Side-chain variants of a nanobody directed at a DUF2218 domain-containing protein

An exposed strand edge surrounded by acidic side chains poses a mixed chemical problem: a binder has to pair with the backbone, cover the nearby nonpolar groups and accommodate the charge. Such a site, on a DUF2218 domain-containing protein from Gammaproteobacteria, was addressed with a 124-residue nanobody. All structures and binding outcomes were computed, and none was measured.

Target sequence: MSDGEEDGMVVVRDMGLSHREFFRSLQTLAREWQCQIRNDGVLIDYDGGEIDIVLGKEGRRRIAAMSLPRTEVRFCFSRLTLLQSKKFFYRFDLAYRRGGG

Starting nanobody: EVQLVESGGGVVQPGGSLRLSCAASGFTFSSVAMYWYRQAAGIERELIASISTDGSTHYVDSVKGRFTISRDNSENTMYLQMNSLRAEDTGLYYCTARKILSSIGNVIYFRRYWGQGTLVTVSS

Predicted complex (target, then binder):
């Protein structure tokens, strides 16, 4: 049965944002995509597959005298091709780069 | 061979409680995050809860405050305590696990395994 097991991939990014900033920027995308929001991330029904975004513990990065937020973000792709993951990231990066929020 | 077996489903009245179990074998249970999904008739499967290797728990809004996920690494078993059940909670409940296969750079390849599901029916 096709539901017994499936292969997937996780893309790990070290993003310079807090959990609060992540969810604020997500608001625009959540109106376009079917999302199930959790306290540690979001599950997205995308192109017939699934993207599970999991936020790691919020940390800090020092640059000179500044302390900036950073979060390890895991993008878990299931039932999606590499091309579909690239399409997702193109739209995701626009929302998160242009102050999506 | 990885196996995930759900149990504990049944028929319960609205407001009632059930406790689901997911018995796991064929992998190092303590090293794997575990998930509960559910599927109502005519609807896609939805994630409802997850528990990480360190025991941190996470829920979708629709079940938060009513459902509690837990794990017992000594028994290789994950649980879902469901309280204040509603008609819309009716469906097949599946546990899943992601077993890491390999990693290359910042990409981790995994295989996701699904149990067969246990049926929960909330009706008067």
């Amino acid at each position: 049965m096709s539901d017994g097991e499936e292969d997937g991939m996780v893309v790990v990014r070290d993003m310079g944002l807090s959990h609060r900033e992540f969810f604020r920027s997500l608001q625009t995308l959540a109106r376009e995509w079917q999302c199930q929001i959790r306290n540690d991330g979001v599950l997205i029904d995308y192109d017939g597959g699934e993207i599970d975004i999991v936020l790691g513990k919020e940390g800090r990065r020092r640059i000179a005298a500044m302390s900036l937020p950073r979060t390890e973000v895991r993008f878990c792709f299931s039932r999606l091709t590499l091309l579909q993951s690239k399409k997702f990231f193109y739209r995701f990066d626009l929302a998160y780069r242009r102050g999506g929020g | 061979e990885v196996q995930l077996v759900e149990s504990g489903g049944g028929v319960v009245q609205p407001g009632g409680s059930l406790r689901l179990s997911c018995a796991a074998s064929g992998f190092t249970f303590s090293s794997v995050a575990m998930y509960w999904y559910r599927q109502a008739a005519g609807i896609e499967r939805e994630l409802i809860a997850s528990i990480s290797t360190d025991g941190s728990t996470h829920y979708v809004d629709s079940v938060k405050g009513r459902f509690t996920i837990s794990r017992d690494n000594s028994e290789n078993t994950m649980y879902l305590q469901m309280n204040s059940l509603r008609a819309e909670d009716t469906g097949l409940y599946y546990c899943t696990a992601r077993k890491i296969l390999s990693s290359i750079g910042n990409v981790i390849y995994f295989r996701r395994y699904w149990g067969q599901g246990t049926l929960v029916t909330v009706s008067s």

Residues were numbered sequentially along each chain, without an antibody scheme. In the starting model, binder residues 106, 108, 110, 112 and 114, running from CDR3 into the framework, formed backbone hydrogen bonds with target Val12, Val10, Gly8, Glu6 and Gly4, respectively. CDR2 lay against the target loop at Asn39 and Asp40. Each step applied one or more swaps to the parent sequence, meaning the best design at that point.

Under the first swaps, I108F, F110H and R112N, the predicted interface became far weaker. In the parent, binder Phe110 had rested on target Gly8, Met9 and Val10, while binder Arg112 had formed salt bridges with target Glu6 and Glu50. The variant could not be placed reliably. A more polar ring and a lost positive charge were plausible costs, but their effects could not be separated.

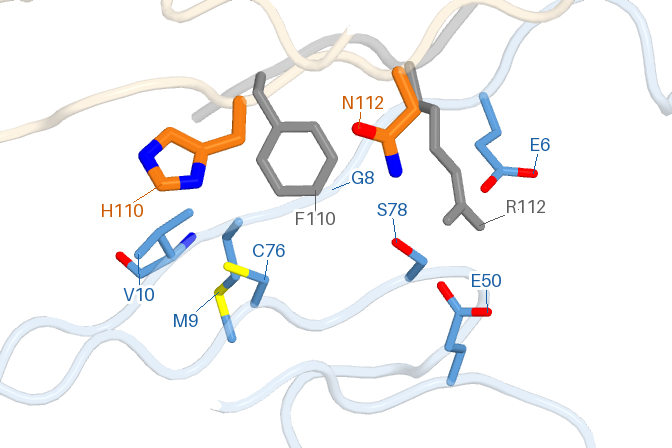
F110H and R112N, laid onto the parent's pose near target Glu6, Met9, Val10 and Glu50, with old side chains gray, new ones orange and target residues blue. Each close-up shows one of several predicted models, with close polar atoms joined by dashes; the discussion ignores those that don't recur across predictions.

Y109R yielded a binder expected to grip the target less firmly than the parent sequence. The CDR3 tyrosine had lain against target Met9, a favorable pairing of an aromatic ring with a sulfur-containing chain. No dependable pose emerged with arginine, so loss of that packing was only a tentative explanation.

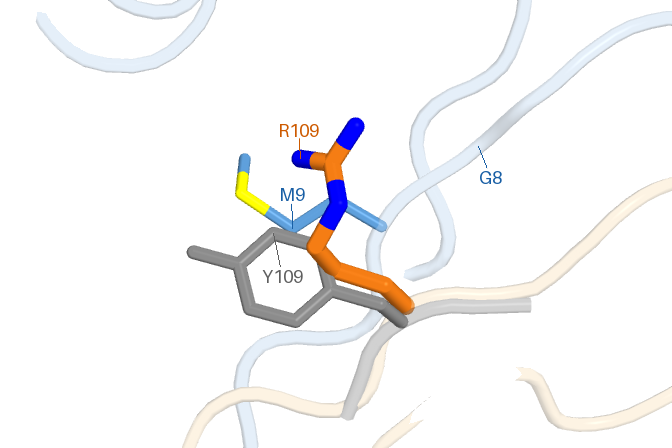
Y109R beside target Gly8 and Met9.

The next step combined H58G, I108L and R111P. It badly hurt predicted binding and left the pose uncertain. Binder His58 had hydrogen-bonded to target Asn39 and Asp40, and binder Arg111 had paired with target Glu5 and Asp7. Neither glycine nor proline could supply those interactions, and proline may also have distorted the CDR3 strand. The effect of the conservative leucine swap was not isolated.

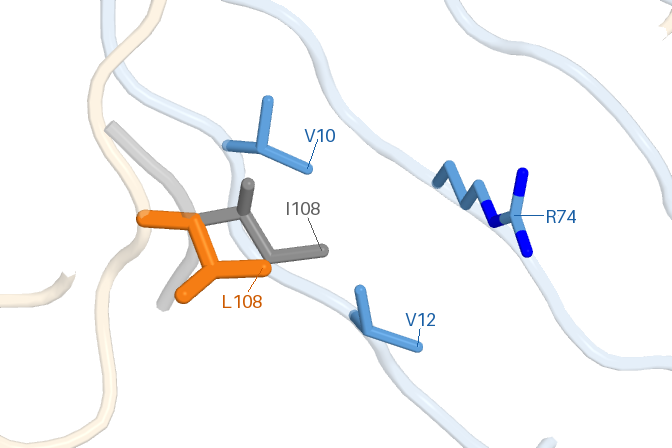
I108L near target Val10, Val12 and Arg74.

Given Y59I, R111L and Y113V, modelled binding dropped sharply. Binder Tyr59 had only grazed target Arg38 and Asn39, whereas binder Arg111 and Tyr113 had both leaned on target Glu5. No reliable complex was obtained, but two aliphatic side chains were probably a poor match for this acidic stretch.

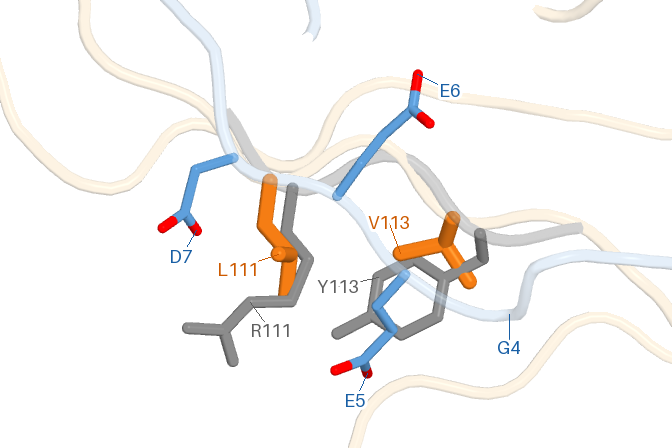
R111L and Y113V along target Gly4, Glu5, Glu6 and Asp7.

Under I108F alone, the computed interface became stronger. Binder position 108 kept its backbone hydrogen bond to target Val10, and the new ring reached target Val12. Binder Phe110 also gained contact with target Cys76. A broad, flat side chain seemed to suit this surface better than branched isoleucine, and the swap entered the parent sequence.

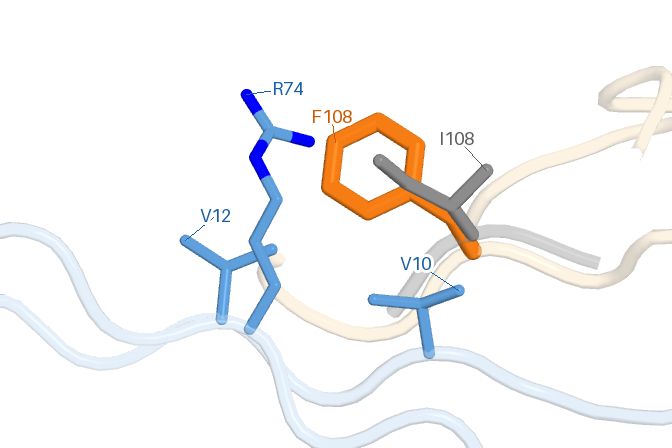
I108F near target Val10, Val12 and Arg74.

S50A, Y59T and R111V yielded a binder predicted to hold the target far less firmly than the new parent. The two CDR2 residues had made only glancing contact, around target Arg38, whereas valine removed the charge that had engaged target Glu5 and Asp7. The pose was unresolved. Every variant lacking binder Arg111 had now fared poorly, although each carried other swaps as well.

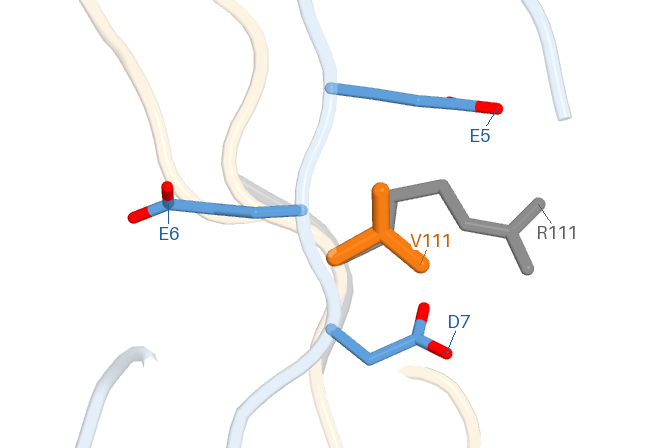
R111V beside target Glu5, Glu6 and Asp7.

Y35D, F110H and Y113R were examined next. Together they severely impaired modelled binding, and no trustworthy pose remained. In CDR1, binder Tyr35 had sat near target Asp52, where an aspartate might be repelled. Binder Phe110 had covered target Gly8, Met9, Val10 and Cys76, a largely nonpolar patch probably less suited to histidine. No single swap could be blamed.

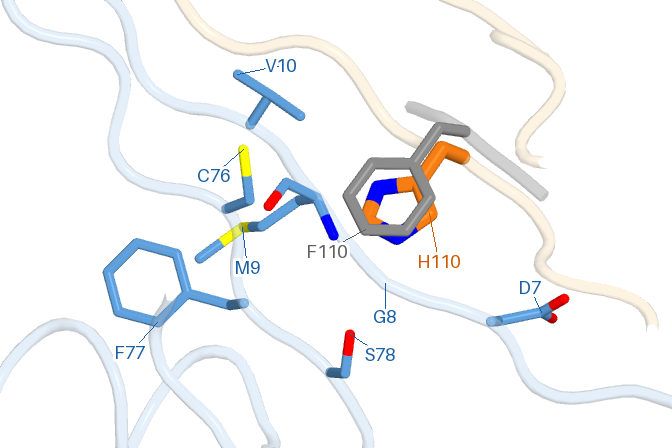
F110H among target Gly8, Met9, Val10, Cys76 and Phe77.

Given H58R, predicted binding fell steeply. In the parent, this CDR2 histidine had fitted against target Asn39 and Asp40 and hydrogen-bonded to the latter. Although arginine might seem a natural partner for aspartate, the variant had no well-defined pose. The loop apparently called for the compact shape and bonding geometry of imidazole more than for positive charge.

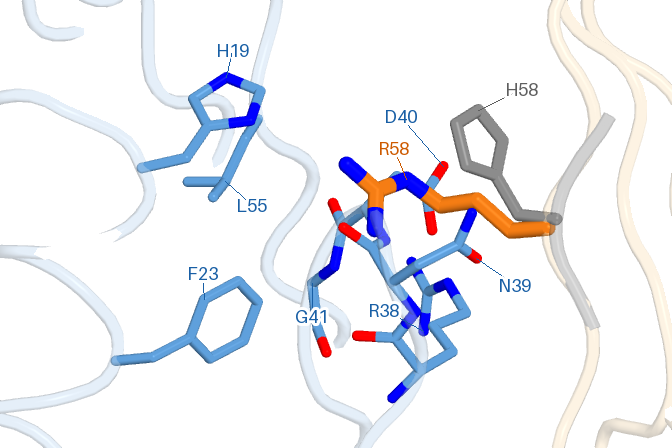
H58R, laid onto the parent's pose near target Arg38, Asn39 and Asp40.

Under N106L, the modelled interface became weaker. Binder Asn106, in CDR3, had held the backbone of target Val12 through both its own backbone and its side-chain amide. Leucine preserved the backbone pairing but had no polar group to replace the amide, which probably accounted for the loss.

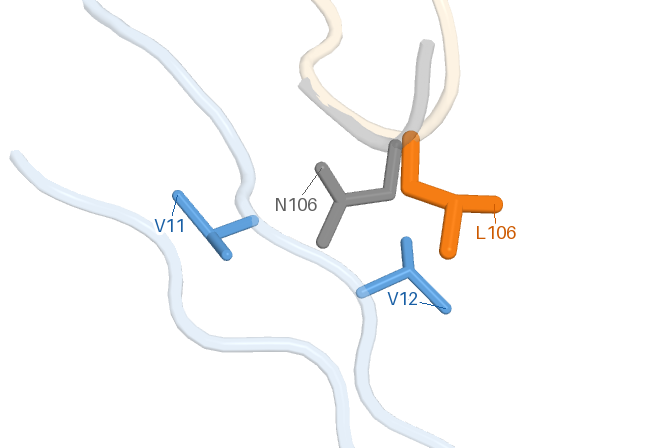
N106L beside target Val11 and Val12.

N106D yielded a binder with a looser predicted grip than the parent sequence. Aspartate merely brushed target Val10, Val11 and Val12, and even the backbone pairing disappeared. It resembles asparagine in shape, but its carboxylate cannot donate a hydrogen bond, so both swaps here pointed to a need for a donor. An unfavorable approach of binder Glu44 to target Asp45 also vanished, without offsetting the loss.

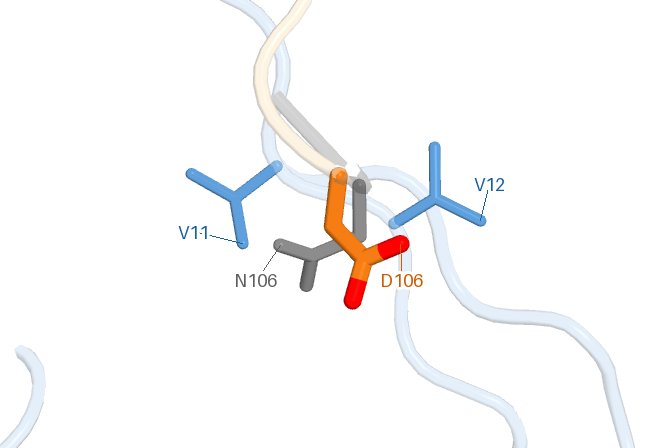
N106D beside target Val11 and Val12.

The following step brought S103G, Y109R and Y113R into CDR3. It helped predicted binding, and all three swaps were carried forward. Binder position 103 had no lasting contact before or after, and the arginines only skimmed target Met9 and Glu5, where the tyrosines had packed. Elsewhere, binder Arg98 settled against target Asp52, and binder Phe110 against target Phe77. The swapped residues' own contacts did not explain the gain. Added positive charge near an acidic surface or a more flexible loop may have contributed, but Y109R alone had been unfavorable, so the credit belonged to the combination.

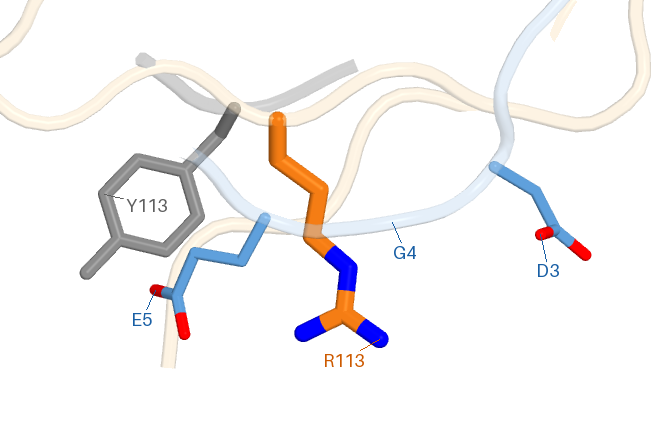
Y113R near target Asp3, Gly4 and Glu5.

Given S56T, H58R and R109P, computed binding dropped far below that of the updated parent, with no credible pose. Binder Ser56 had made no stable contact, and binder Arg109 had lain loosely by target Gly8 and Met9. H58R had already been very costly alone, and proline within the pairing strand may have added to the damage.

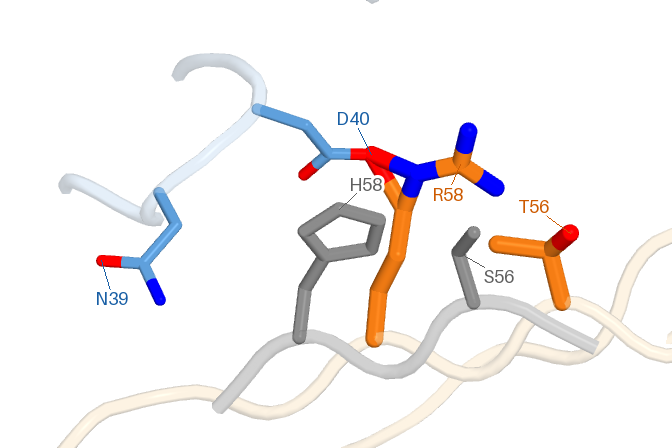
H58R and S56T near target Asn39 and Asp40.

Under F108H, the predicted interface became neither appreciably stronger nor weaker, and the parent kept Phe108. Histidine retained the backbone bond to target Val10 but no longer packed against target Val12. That particular contact thus seemed dispensable, and the flat aromatic shape common to both residues may have mattered more.

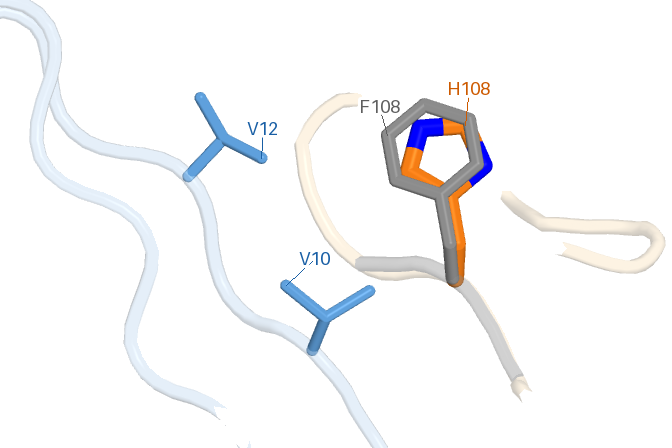
F108H beside target Val10 and Val12.

R98I yielded a binder expected to grip much less firmly than the parent sequence. At the base of CDR3, Arg98 had formed a salt bridge with target Asp52 and rested on target Cys76. The shorter, uncharged isoleucine made no persistent contact. Binder Arg112 also lost its hydrogen bond to target Ser78 and its proximity to target Arg79, suggesting that the disturbance extended beyond the missing ion pair.

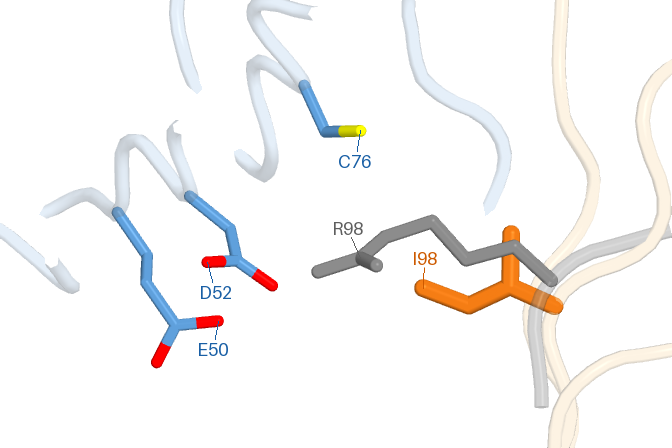
R98I near target Glu50, Asp52 and Cys76.

Another step concerned H58K, which greatly hurt modelled binding. Lysine still touched target Asp40 but lost the hydrogen bond to it and the packing against target Asn39. Binder Leu47, in the framework, also lost its backbone hydrogen bond to target Gln36. As with arginine, a long, flexible cation appeared unable to stand in for the ring.

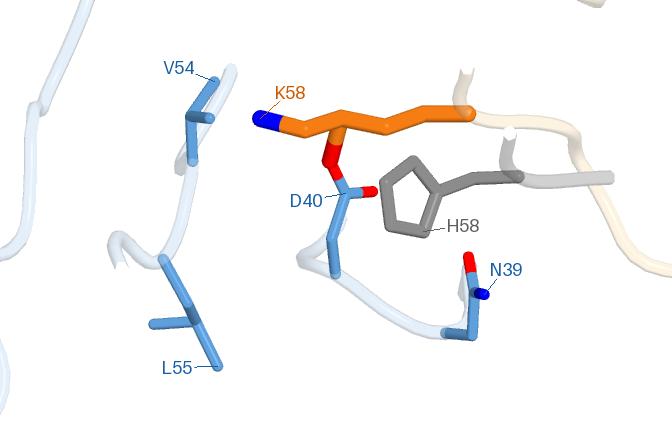
H58K near target Asn39, Asp40, Val54 and Leu55.

Given F108V, predicted binding dropped. The backbone bond to target Val10 survived, but valine did not reach target Val12. Because histidine had lost the same contact without penalty, the likelier reading was a preference for aromatic rings over the β-branched valine and isoleucine.

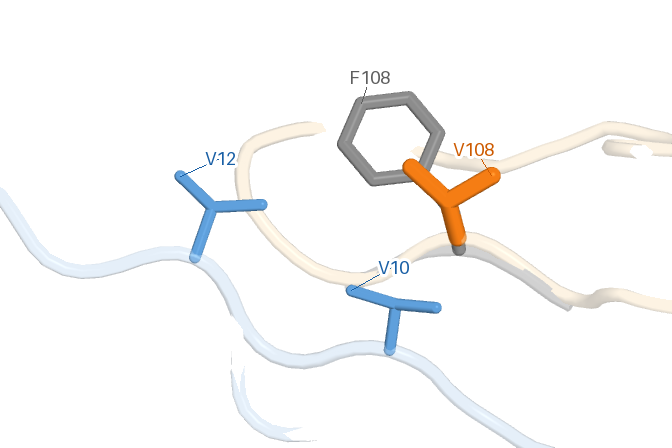
F108V beside target Val10 and Val12.

Under S50R, the computed interface became stronger, and the swap was kept. The CDR2 serine had scarcely reached target Arg38 and Asp40. Arginine formed a salt bridge with that aspartate and lay against target Arg38 and Val54, while binder Tyr35 gained packing on target Asp52. These additions apparently outweighed the close approach of the two positively charged arginines.

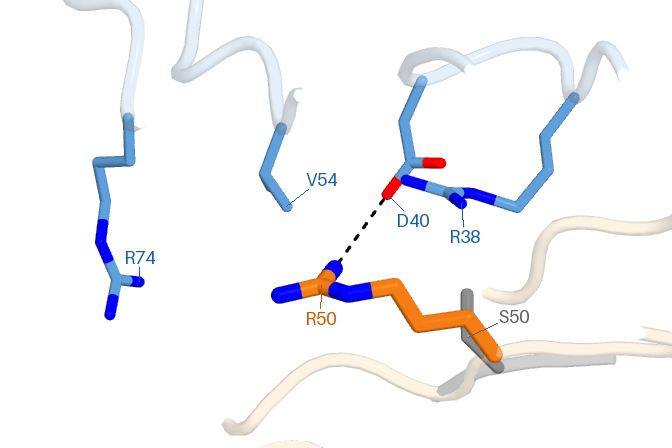
S50R among target Arg38, Asp40, Val54 and Arg74.

This variant was the best overall. It carried S50R, S103G, I108F, Y109R and Y113R, and was predicted to bind far better than the starting nanobody, with a confidently modelled interface.

Final nanobody: EVQLVESGGGVVQPGGSLRLSCAASGFTFSSVAMYWYRQAAGIERELIARISTDGSTHYVDSVKGRFTISRDNSENTMYLQMNSLRAEDTGLYYCTARKILSGIGNVFRFRRRWGQGTLVTVSS

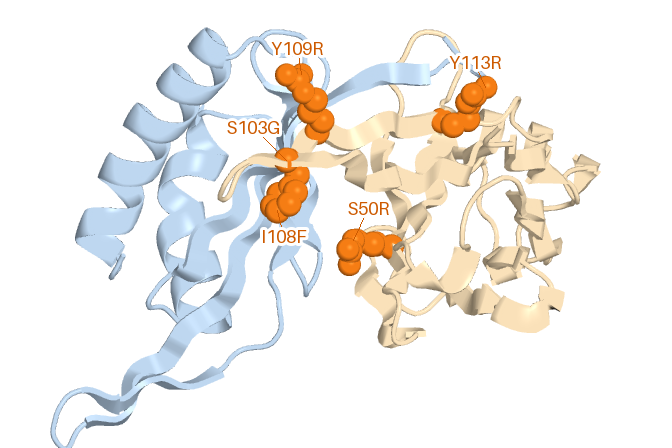
The final complex, with the target pale blue, the binder pale orange and side chains that differ from the start shown as orange spheres.

Overall, the predictions favored a CDR3 that paired with the target backbone from Gly4 to Val12. Along that binder strand they favored a hydrogen-bond-donating amide at 106 and an aromatic ring at 108. Phenylalanine at 110 covered the nonpolar patch, and arginines at 111 and 112 met the acidic residues, although these three positions were altered only in combination. Arginines at 109 and 113 were likewise supported only as a set with Gly103, with Arg113 bridging to target Glu5 in the final model.

Beyond the strand, the predictions favored binder Arg98 opposite target Glu50 and Asp52, binder Arg50 reaching target Asp40, and binder His58 against target Asn39 and Asp40. They disfavored long cations at binder position 58, isoleucine at 98, leucine or aspartate at 106, and β-branched residues at 108. Combinations that put proline into the strand or removed its arginines also fared poorly. Positive charge appeared useful on this acidic site, provided that it did not displace a closely fitted polar contact.